# Side-chain preferences of a minibinder against kiwellin

The target was kiwellin, a protein of flowering plants. Its binding site consisted largely of loops, with adjoining strand and helix residues, and presented both acidic and basic side chains.

Target sequence: MISLPLPSHAISSCTGPCRDLNDCEGQLICINGKCDDDPDIGIRICPSPSPSHDCKQHGTLYCDGRRYPTYKCSPPVTSSTPAKLTNNDFSEGGDGGGPSSCDGKYHSNSERIVALSTGWFDNRSRCGRMIKITARNGRSVRAKVVDECDSMRGCDKEHAYQPPCKNNIVDGSDAVWNALGLDKDLGIVDVTWSLA

Starting design, a helical minibinder of 92 residues: QVSPAEHLDYLLSKVARNVVRFFEGIGHELPKALRQLRAFGRRHPALRAEIDALVDEIERAAARGDPRDVPDLLERLREARPRWLATLRAQQ

This is the structural model for those sequences.
Amino acid sequence: MISLPLPSHAISSCTGPCRDLNDCEGQLICINGKCDDDPDIGIRICPSPSPSHDCKQHGTLYCDGRRYPTYKCSPPVTSSTPAKLTNNDFSEGGDGGGPSSCDGKYHSNSERIVALSTGWFDNRSRCGRMIKITARNGRSVRAKVVDECDSMRGCDKEHAYQPPCKNNIVDGSDAVWNALGLDKDLGIVDVTWSLA
Amino acid sequence: QVSPAEHLDYLLSKVARNVVRFFEGIGHELPKALRQLRAFGRRHPALRAEIDALVDEIERAAARGDPRDVPDLLERLREARPRWLATLRAQQ
């Protein structure tokens, strides 16, 4: 018999259910049955009580008979940031269009590299940074940020006629997909990521 | 989980862009985009026949290489989206 509560007791994140602080991840404590910030530590981990995200649509692009939202920002980066993993060809002539924004070069798809949505790219502050991507199958890969998935512009030659990128995209090379054991024929999957 | 509706929307947009890029001679990703859309059809049998027929027509247009086909292909992709989404919703 396991001496702790059953191993499947969910480790809850912000607002998740709890009976005591042991049900809550990290430094969260249990307040009124829900995991929340510990006021004695003075670190805010949980988002504000507002259900709406601060990241608002910036504008709209109209192309190919469709309207696409644009974004200057992305959802908050956390230790486990939800994202959609897509597949990009970083080589010359690939679906990414021009050379990578961080270094002005095309890259081999055998490199473990990504482009990030504009808000996560953060004006090149993440160029060269390593991120850890985790798929739902439990596999992880570390990849270098080399490019922006432009959430503000698109549907032009410079962007290979791609619509503006959504604000929650990690756009990975073949090597990233292969290392995660993912079927590239899916084209888009849920992942999480963090700074590595 | 990427919902079937979000998945289909992504794939149709990717195919449409790669049709344009292919006929402008600036890209080579149309076969990959079409393969992904066929794979979606295999996972969603109610749509498989229509998906395969549209992909076959795009492949034939690509083999002909006549950019005058592009507006009709894009219109067919645009028209398919709401119809196929309605089919997916009926499957839930």
């Amino acid at each position: 018999m396991i001496s702790l509560p059953l191993p499947s007791h969910a480790i809850s994140s912000c607002t998740g259910p709890c009976r005591d602080l042991n049900d809550c991840e990290g430094q969260l404590i249990c307040i009124n049955g829900k995991c929340d910030d510990d006021p004695d530590i003075g670190i805010r981990i949980c988002p504000s009580p507002s259900p709406s995200h601060d990241c608002k649509q910036h504008g709209t692009l109209y192309c190919d008979g469709r309207r696409y939202p644009t974004y200057k920002c992305s959802p908050p980066v956390t230790s486990s940031t939800p994202a959609k993993l897509t597949n990009n060809d970083f080589s010359e002539g690939g679906d990414g269009g021009g050379p990578s924004s961080c270094d002005g070069k095309y890259h081999s798809n055998s490199e473990r590299i990504v482009a990030l949505s504009t808000g996560w790219f953060d004006n090149r502050s993440r160029c060269g940074r390593m991120i850890k991507i985790t798929a739902r199958n439990g596999r992880s890969v570390r990849a270098k940020v080399v490019d922006e998935c432009d959430s503000m512009r698109g549907c032009d030659k410079e962007h290979a006629y791609q619509p503006p990128c959504k604000n929650n995209i990690v756009d990975g090379s073949d090597a990233v997909w292969n290392a995660l054991g993912l079927d590239k024929d899916l084209g888009i999957v849920d992942v999480t990521w963090s700074l590595a | 989980q990427v919902s079937p509706a979000e998945h289909l929307d992504y794939l149709l947009s990717k195919v449409a862009r790669n049709v344009v890029r292919f006929f402008e001679g600036i890209g080579h990703e149309l076969p990959k985009a079409l393969r992904q859309l066929r794979a979606f059809g295999r996972r969603h049998p109610a749509l498989r026949a229509e998906i395969d027929a549209l992909v076959d027509e795009i492949e034939r247009a690509a083999a002909r290489g006549d950019p005058r086909d592009v507006p009709d292909l894009l219109e067919r992709l645009r028209e398919a989206r709401p119809r196929w989404l309605a089919t997916l919703r009926a499957q839930q």

All structures and changes in binding described here were predicted, and none was measured. Each trial applied its replacements to the best design so far, called the working design, and was compared with it.

## Charged side chains on the binder helices

Trial 1 tested E6A+K32Y. Binder Glu6, in helix 1, formed salt bridges with target Lys84 and Lys166, while binder Lys32, in helix 2, hydrogen-bonded to target Asn87. A large impairment of predicted binding followed. The variant could not be placed reliably on the target. Lost charge pairing was a plausible cause, but neither replacement was isolated.

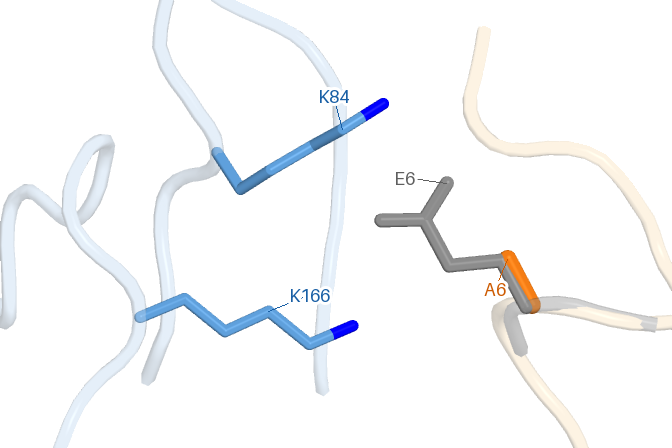
E6A beside target Lys84 and Lys166, with the old side chain gray, the new one orange and target residues blue. Here and below, any dashes link polar atoms that lie close in one sampled model; only those that persist from model to model count as bonds in the text.

Trial 2, E6R+R17N, altered the same glutamate and binder Arg17, a helix 1 residue that hydrogen-bonded to target Tyr68 and lay against Tyr161, Gln162 and Pro163. The variant's modelled binding fell far below that of the working design. No dependable complex emerged, possibly because the target lysines repelled an arginine at position 6.

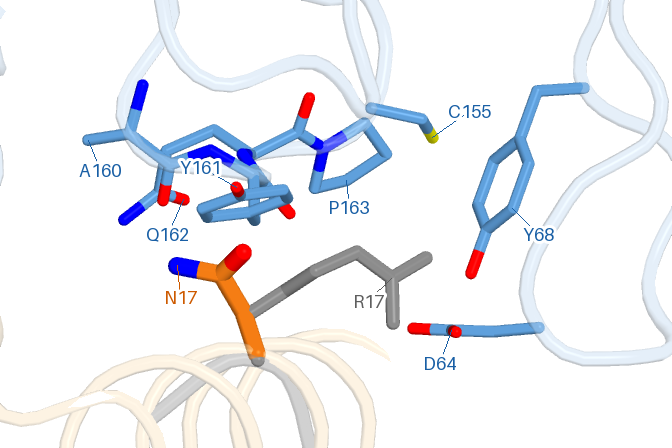
R17N near target Tyr68, Tyr161, Gln162 and Pro163.

Trial 3, K32R+R78A, replaced the binder lysine bonded to target Asn87 and a helix 4 arginine with no lasting target contact. The pair raised predicted affinity and was carried forward. Binder Arg32 kept the hydrogen bond and added a salt bridge to target Asp174, while binder Val20 gained contact with target Tyr161. Arginine's broad guanidinium group probably served both partners at once, although R78A may also have contributed.

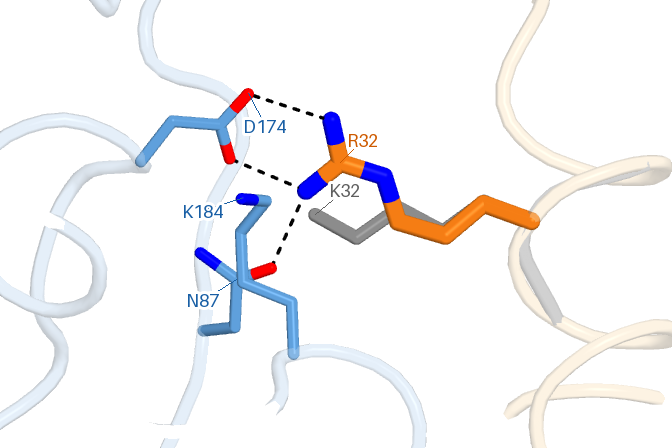
K32R with target Asn87, Asp174 and Lys184.

In trial 4, D9G+R32E changed that new arginine and binder Asp9, which paired with target Arg66 from helix 1. The result was severely impaired binding in the prediction, with no credible placement. Glutamate may have been repelled by target Asp174, and glycine may have loosened the helix as well as removing a salt bridge.

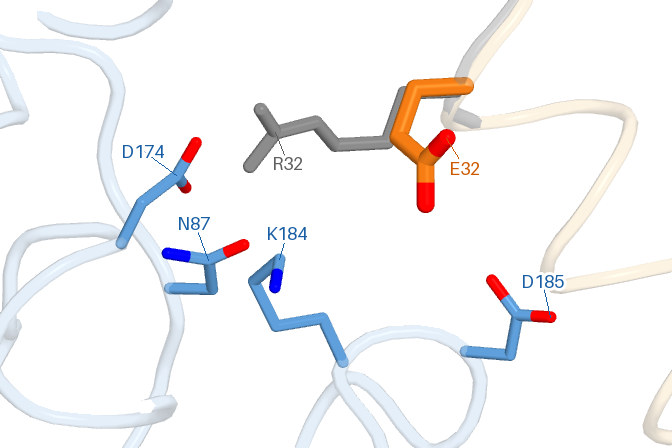
R32E with target Asn87, Asp174, Lys184 and Asp185.

Trial 5 introduced R42F+R81Q. Binder Arg42, in helix 2, grazed target Asp185, and binder Arg81, in helix 4, hydrogen-bonded to target Gln27 near the like-charged Arg66. The variant underperformed the working design in computed binding. Binder Phe42 found no stable partner, while Gln81 bonded to target Arg66 in place of Gln27. Relieving the repulsion apparently did not offset the costs of the pair.

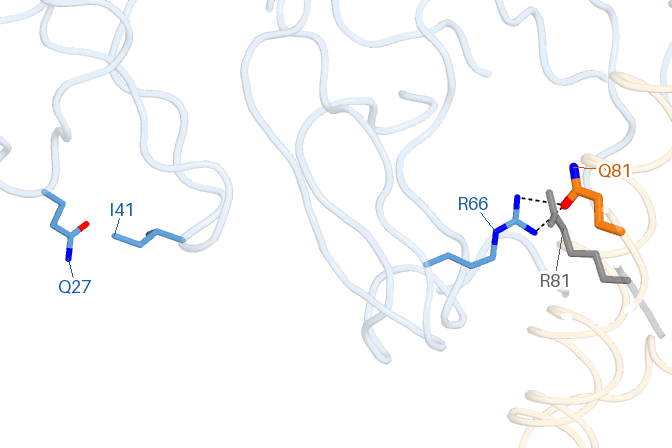
R81Q among target Gln27, Ile41 and Arg66.

## Helix 1 and the target loops

Trial 6 tested V20Y+I26V. Binder Val20, in helix 1, rested on target Tyr161, and Ile26, in the following binder loop, brushed target Gly93. The replacements increased predicted affinity, and both entered the working design. Each kept its partner, while binder Lys14 gained a hydrogen bond to the target Asn87 backbone and binder Arg17 met target Asp95. An aromatic ring may have covered Tyr161 better than valine did, but the two replacements were not separated.

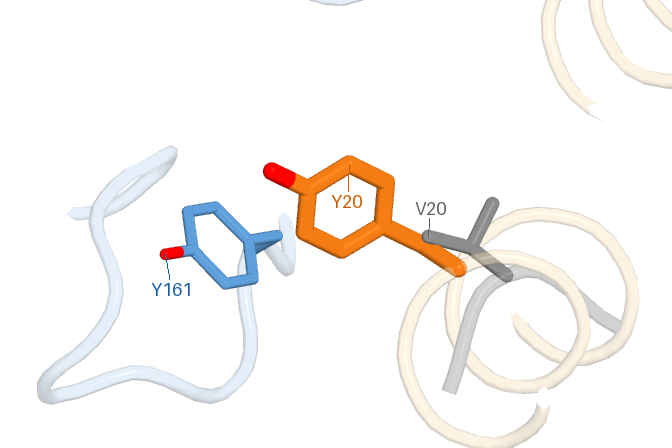
V20Y against target Tyr161.

Trial 7 made R17L alone. Binder Arg17 now formed a salt bridge with target Asp95, hydrogen-bonded to Gln162 and touched Ala160. Impairment of modelled binding followed. Leucine lay against target Tyr161 and Gln162, but the binder shifted, losing bonds to target Lys166, Asn87 and Gly93 while gaining contacts elsewhere. The shorter, branched side chain may have been unable to support the earlier seating.

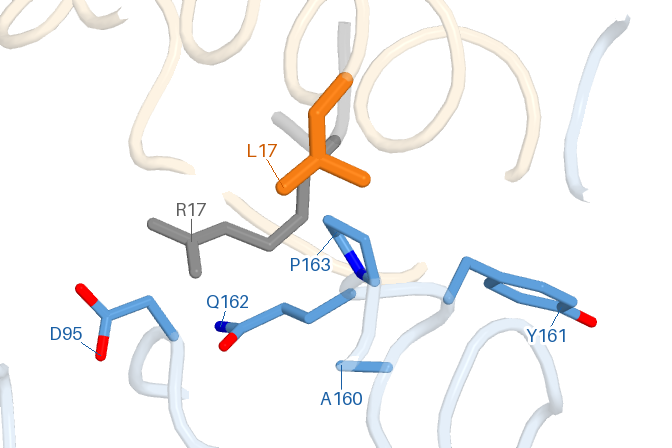
R17L with target Asp95, Ala160, Tyr161 and Gln162.

Trial 8 combined K14S+L88H. Binder Lys14 bonded to the target Asn87 backbone and paired with Asp95, whereas binder Leu88, in helix 4, had no regular partner. Predicted binding fell far short of the working design's. Neither new residue engaged the target steadily, and links to target Lys166, Gly93 and Asp89 also disappeared. Serine's lack of reach and charge was the likelier cause, though an effect of L88H on the fold remained possible.

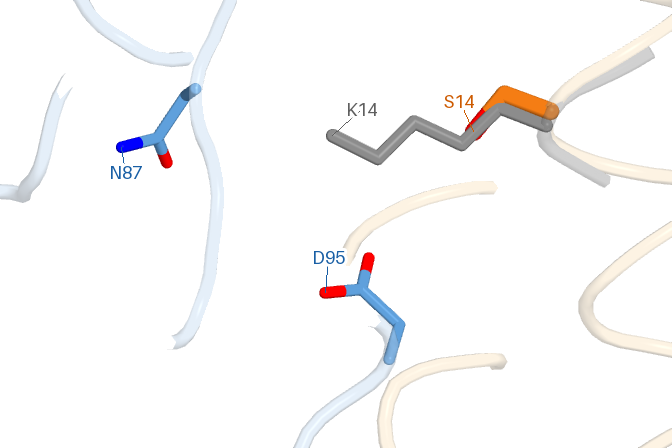
K14S with target Asn87 and Asp95.

## The target's lysine pair

Trial 9 applied E6R alone to the binder glutamate that bridged target Lys84 and Lys166. It sharply lowered predicted affinity, leaving no reliable bound arrangement. This replacement was therefore sufficient for a large loss, presumably because it turned attraction into repulsion.

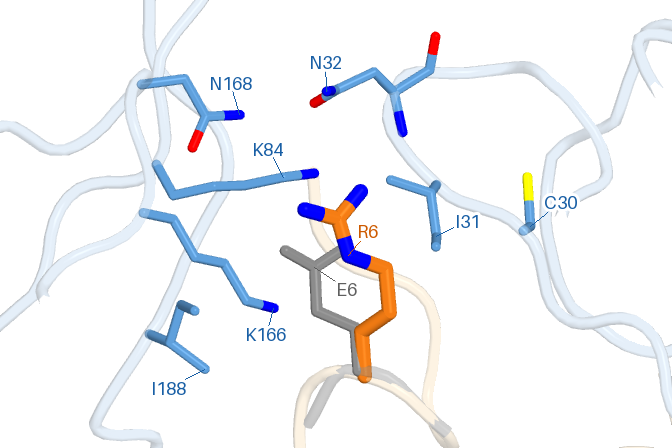
E6R near target Lys84, Lys166 and Ile188.

Trial 10, E6M+R81K, changed that glutamate together with binder Arg81, which lay against target Arg66. The computed consequence was greatly impaired binding, and the binder's position was uncertain. Since R81K conserved charge, the uncharged methionine was the more probable cause, suggesting that length alone could not satisfy the target lysines.

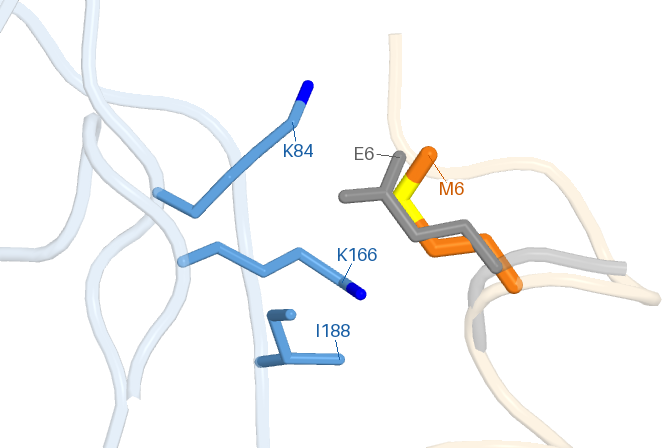
E6M with target Lys84, Lys166 and Ile188.

## Around target Gly93 and Gln162

Trial 11 tested H28E in the binder loop, where His28 rested on target Gly93 and shared a backbone-to-backbone hydrogen bond with it. The variant greatly underperformed the working design in predicted binding. Glutamate made no persistent contact, and other binder residues lost interactions with target Asn87, Asp89 and Asp95. Added negative charge probably suited this acidic target loop poorly.

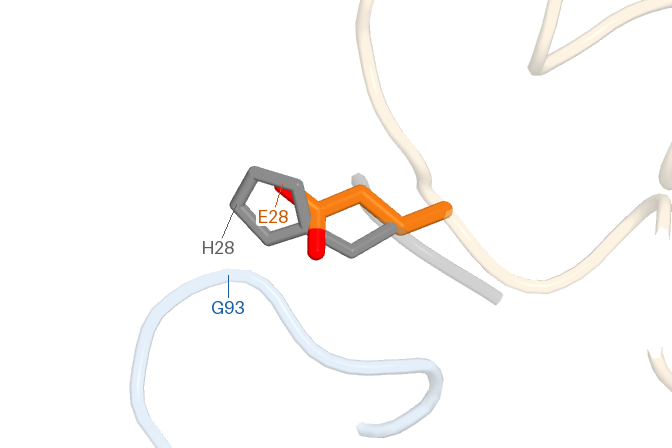
H28E beside target Gly93.

Trial 12, R17Y+R89F, replaced the binder arginine that engaged target Asp95, Ala160 and Gln162, and a helix 4 arginine then lacking any stable contact. Predicted affinity stayed about the same, and the working design was retained. Binder Tyr17 lay against target Gln162 and Pro163, while binder Phe89 remained unengaged. Packing by the ring may have compensated for arginine's lost polar bonds.

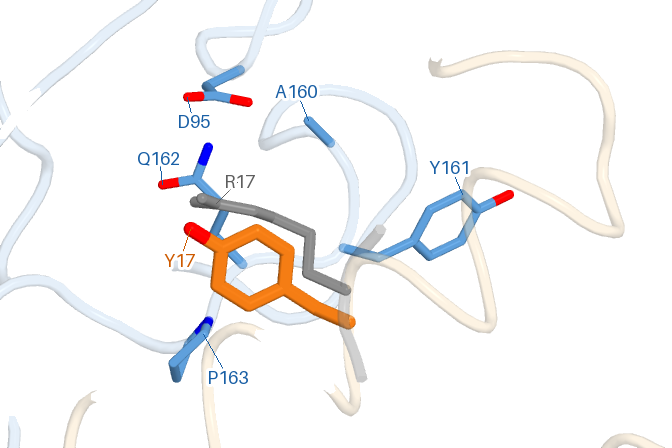
R17Y with target Asp95, Ala160, Tyr161, Gln162 and Pro163.

Trial 13, E6D+R17Y, replaced binder Arg17 again and shortened the glutamate paired with target Lys84 and Lys166. The change brought weaker modelled binding. Binder Asp6 held no consistent contact, and Tyr17 touched only target Gln162. Aspartate was probably too short to reach the lysines, given that R17Y had been tolerated in trial 12, albeit alongside R89F.

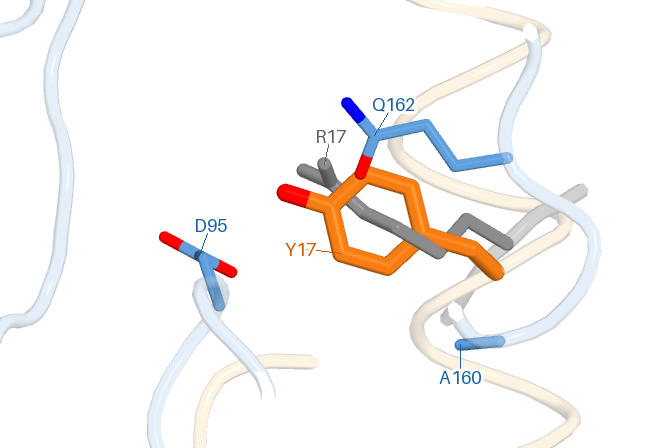
R17Y with target Asp95, Ala160 and Gln162.

## The binder's amino-terminal region

Trial 14 introduced H7D+H28K. Binder His7, in helix 1, hydrogen-bonded to the target Leu186 backbone and contacted Leu186 and Ile188, while binder His28 held target Gly93. The variant trailed the working design in predicted binding. Binder Asp7 paired with target Lys84 and still touched Ile188, but binder Lys28 lost its hold, and the amino terminus lost contacts with target Ile188, Val189 and Asp190. These losses seemingly outweighed the new salt bridge.

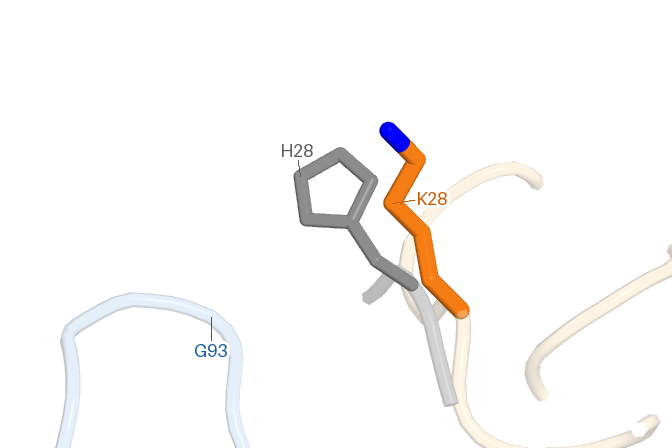
H28K beside target Gly93.

Trial 15 applied H7Q alone to the binder histidine beside target Leu186 and Ile188. It raised computed affinity and was carried forward. Glutamine retained only the Ile188 contact. In binder helix 2, Arg32 reached target Lys184, and binder Ala39 took over from Arg35 against target Asp185. The local contacts did not explain the gain, although helix 2 may have settled more favorably.

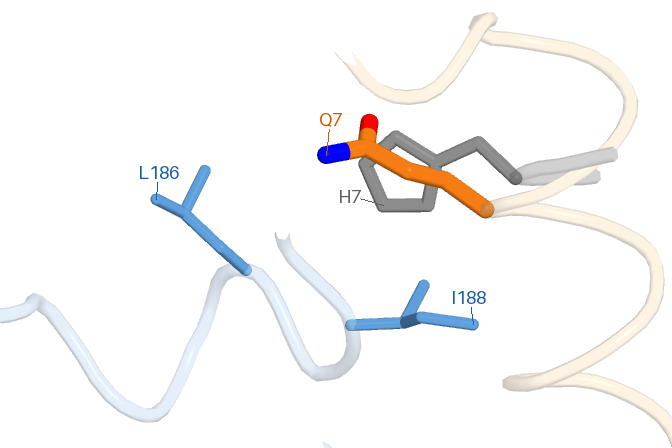
H7Q with target Leu186 and Ile188.

Trial 16 made Q1M at the binder terminus, where glutamine lightly touched target Arg136 and Asp190. A decline in predicted binding followed. Methionine settled against Arg136, and distant contacts were rearranged, including loss of the bond from binder Lys14 to target Asn87. The new terminal contact may have come at the expense of the central interface.

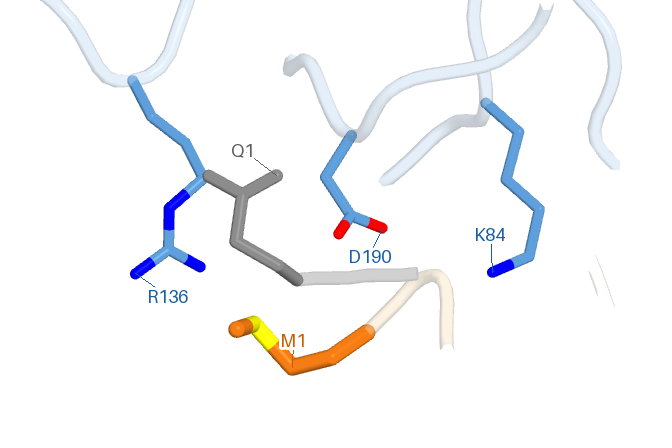
Q1M near target Lys84, Arg136 and Asp190.

Trial 17 tested Y10F+L85E. Binder Tyr10, in helix 1, covered target Thr86, Gly187 and Ile188 and hydrogen-bonded to the Asn87 backbone. Binder Leu85, in helix 4, had no sustained target contact. Modelled binding was poorer than the working design's. Phenylalanine preserved the packing without the hydrogen bond, and binder Glu85 found no target partner. The missing hydroxyl was a plausible cause, but the new charge might also have disturbed the fold.

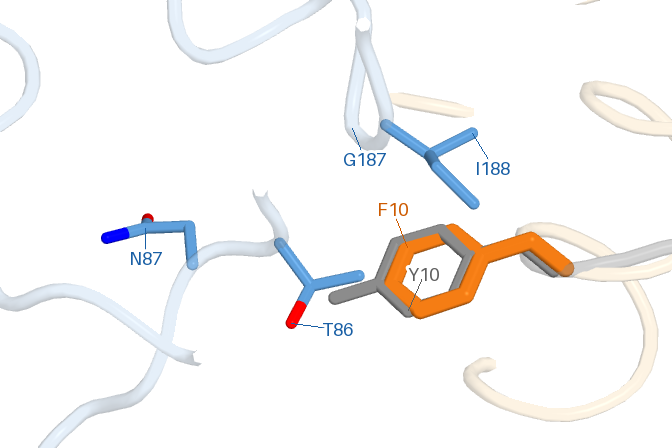
Y10F with target Thr86, Asn87, Gly187 and Ile188.

## The whole interface

The best design came from trial 15 and carried H7Q+V20Y+I26V+K32R+R78A. Its predicted binding was far better than that of the starting design, and its interface was modelled with confidence.

Final sequence: QVSPAEQLDYLLSKVARNVYRFFEGVGHELPRALRQLRAFGRRHPALRAEIDALVDEIERAAARGDPRDVPDLLERLAEARPRWLATLRAQQ

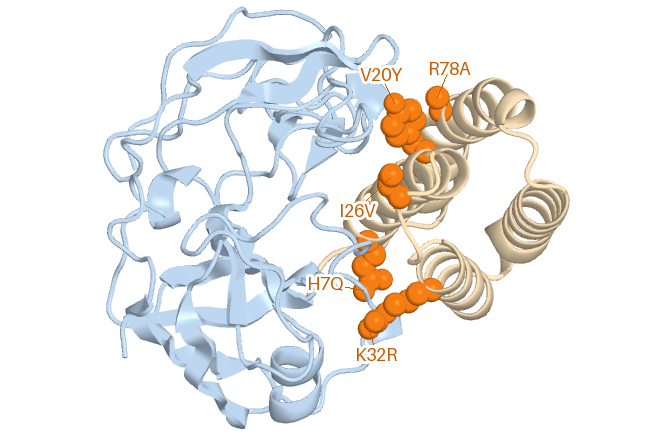
The final complex, with the target pale blue, the binder pale orange and side chains that differ from the start as orange spheres.

The predictions favor a binder that matches kiwellin's charges with side chains long enough to reach them. The clearest case is glutamate at binder position 6, facing target Lys84 and Lys166. Paired replacements also support binder Lys14 for target Asn87 and Asp95, binder Arg32 for target Asn87 and Asp174, and binder tyrosines at position 10, over target Thr86 and Ile188, and position 20, against target Tyr161. Elsewhere on the binder, they favor glutamine at 7, histidine at 28 and a large side chain at 17, either arginine or possibly tyrosine. They argue against shortening, neutralizing or reversing Glu6, placing acids at 28 or 32 near the target's aspartates, and introducing leucine at 17 or methionine at 1, whose local packing came with lost bonds elsewhere.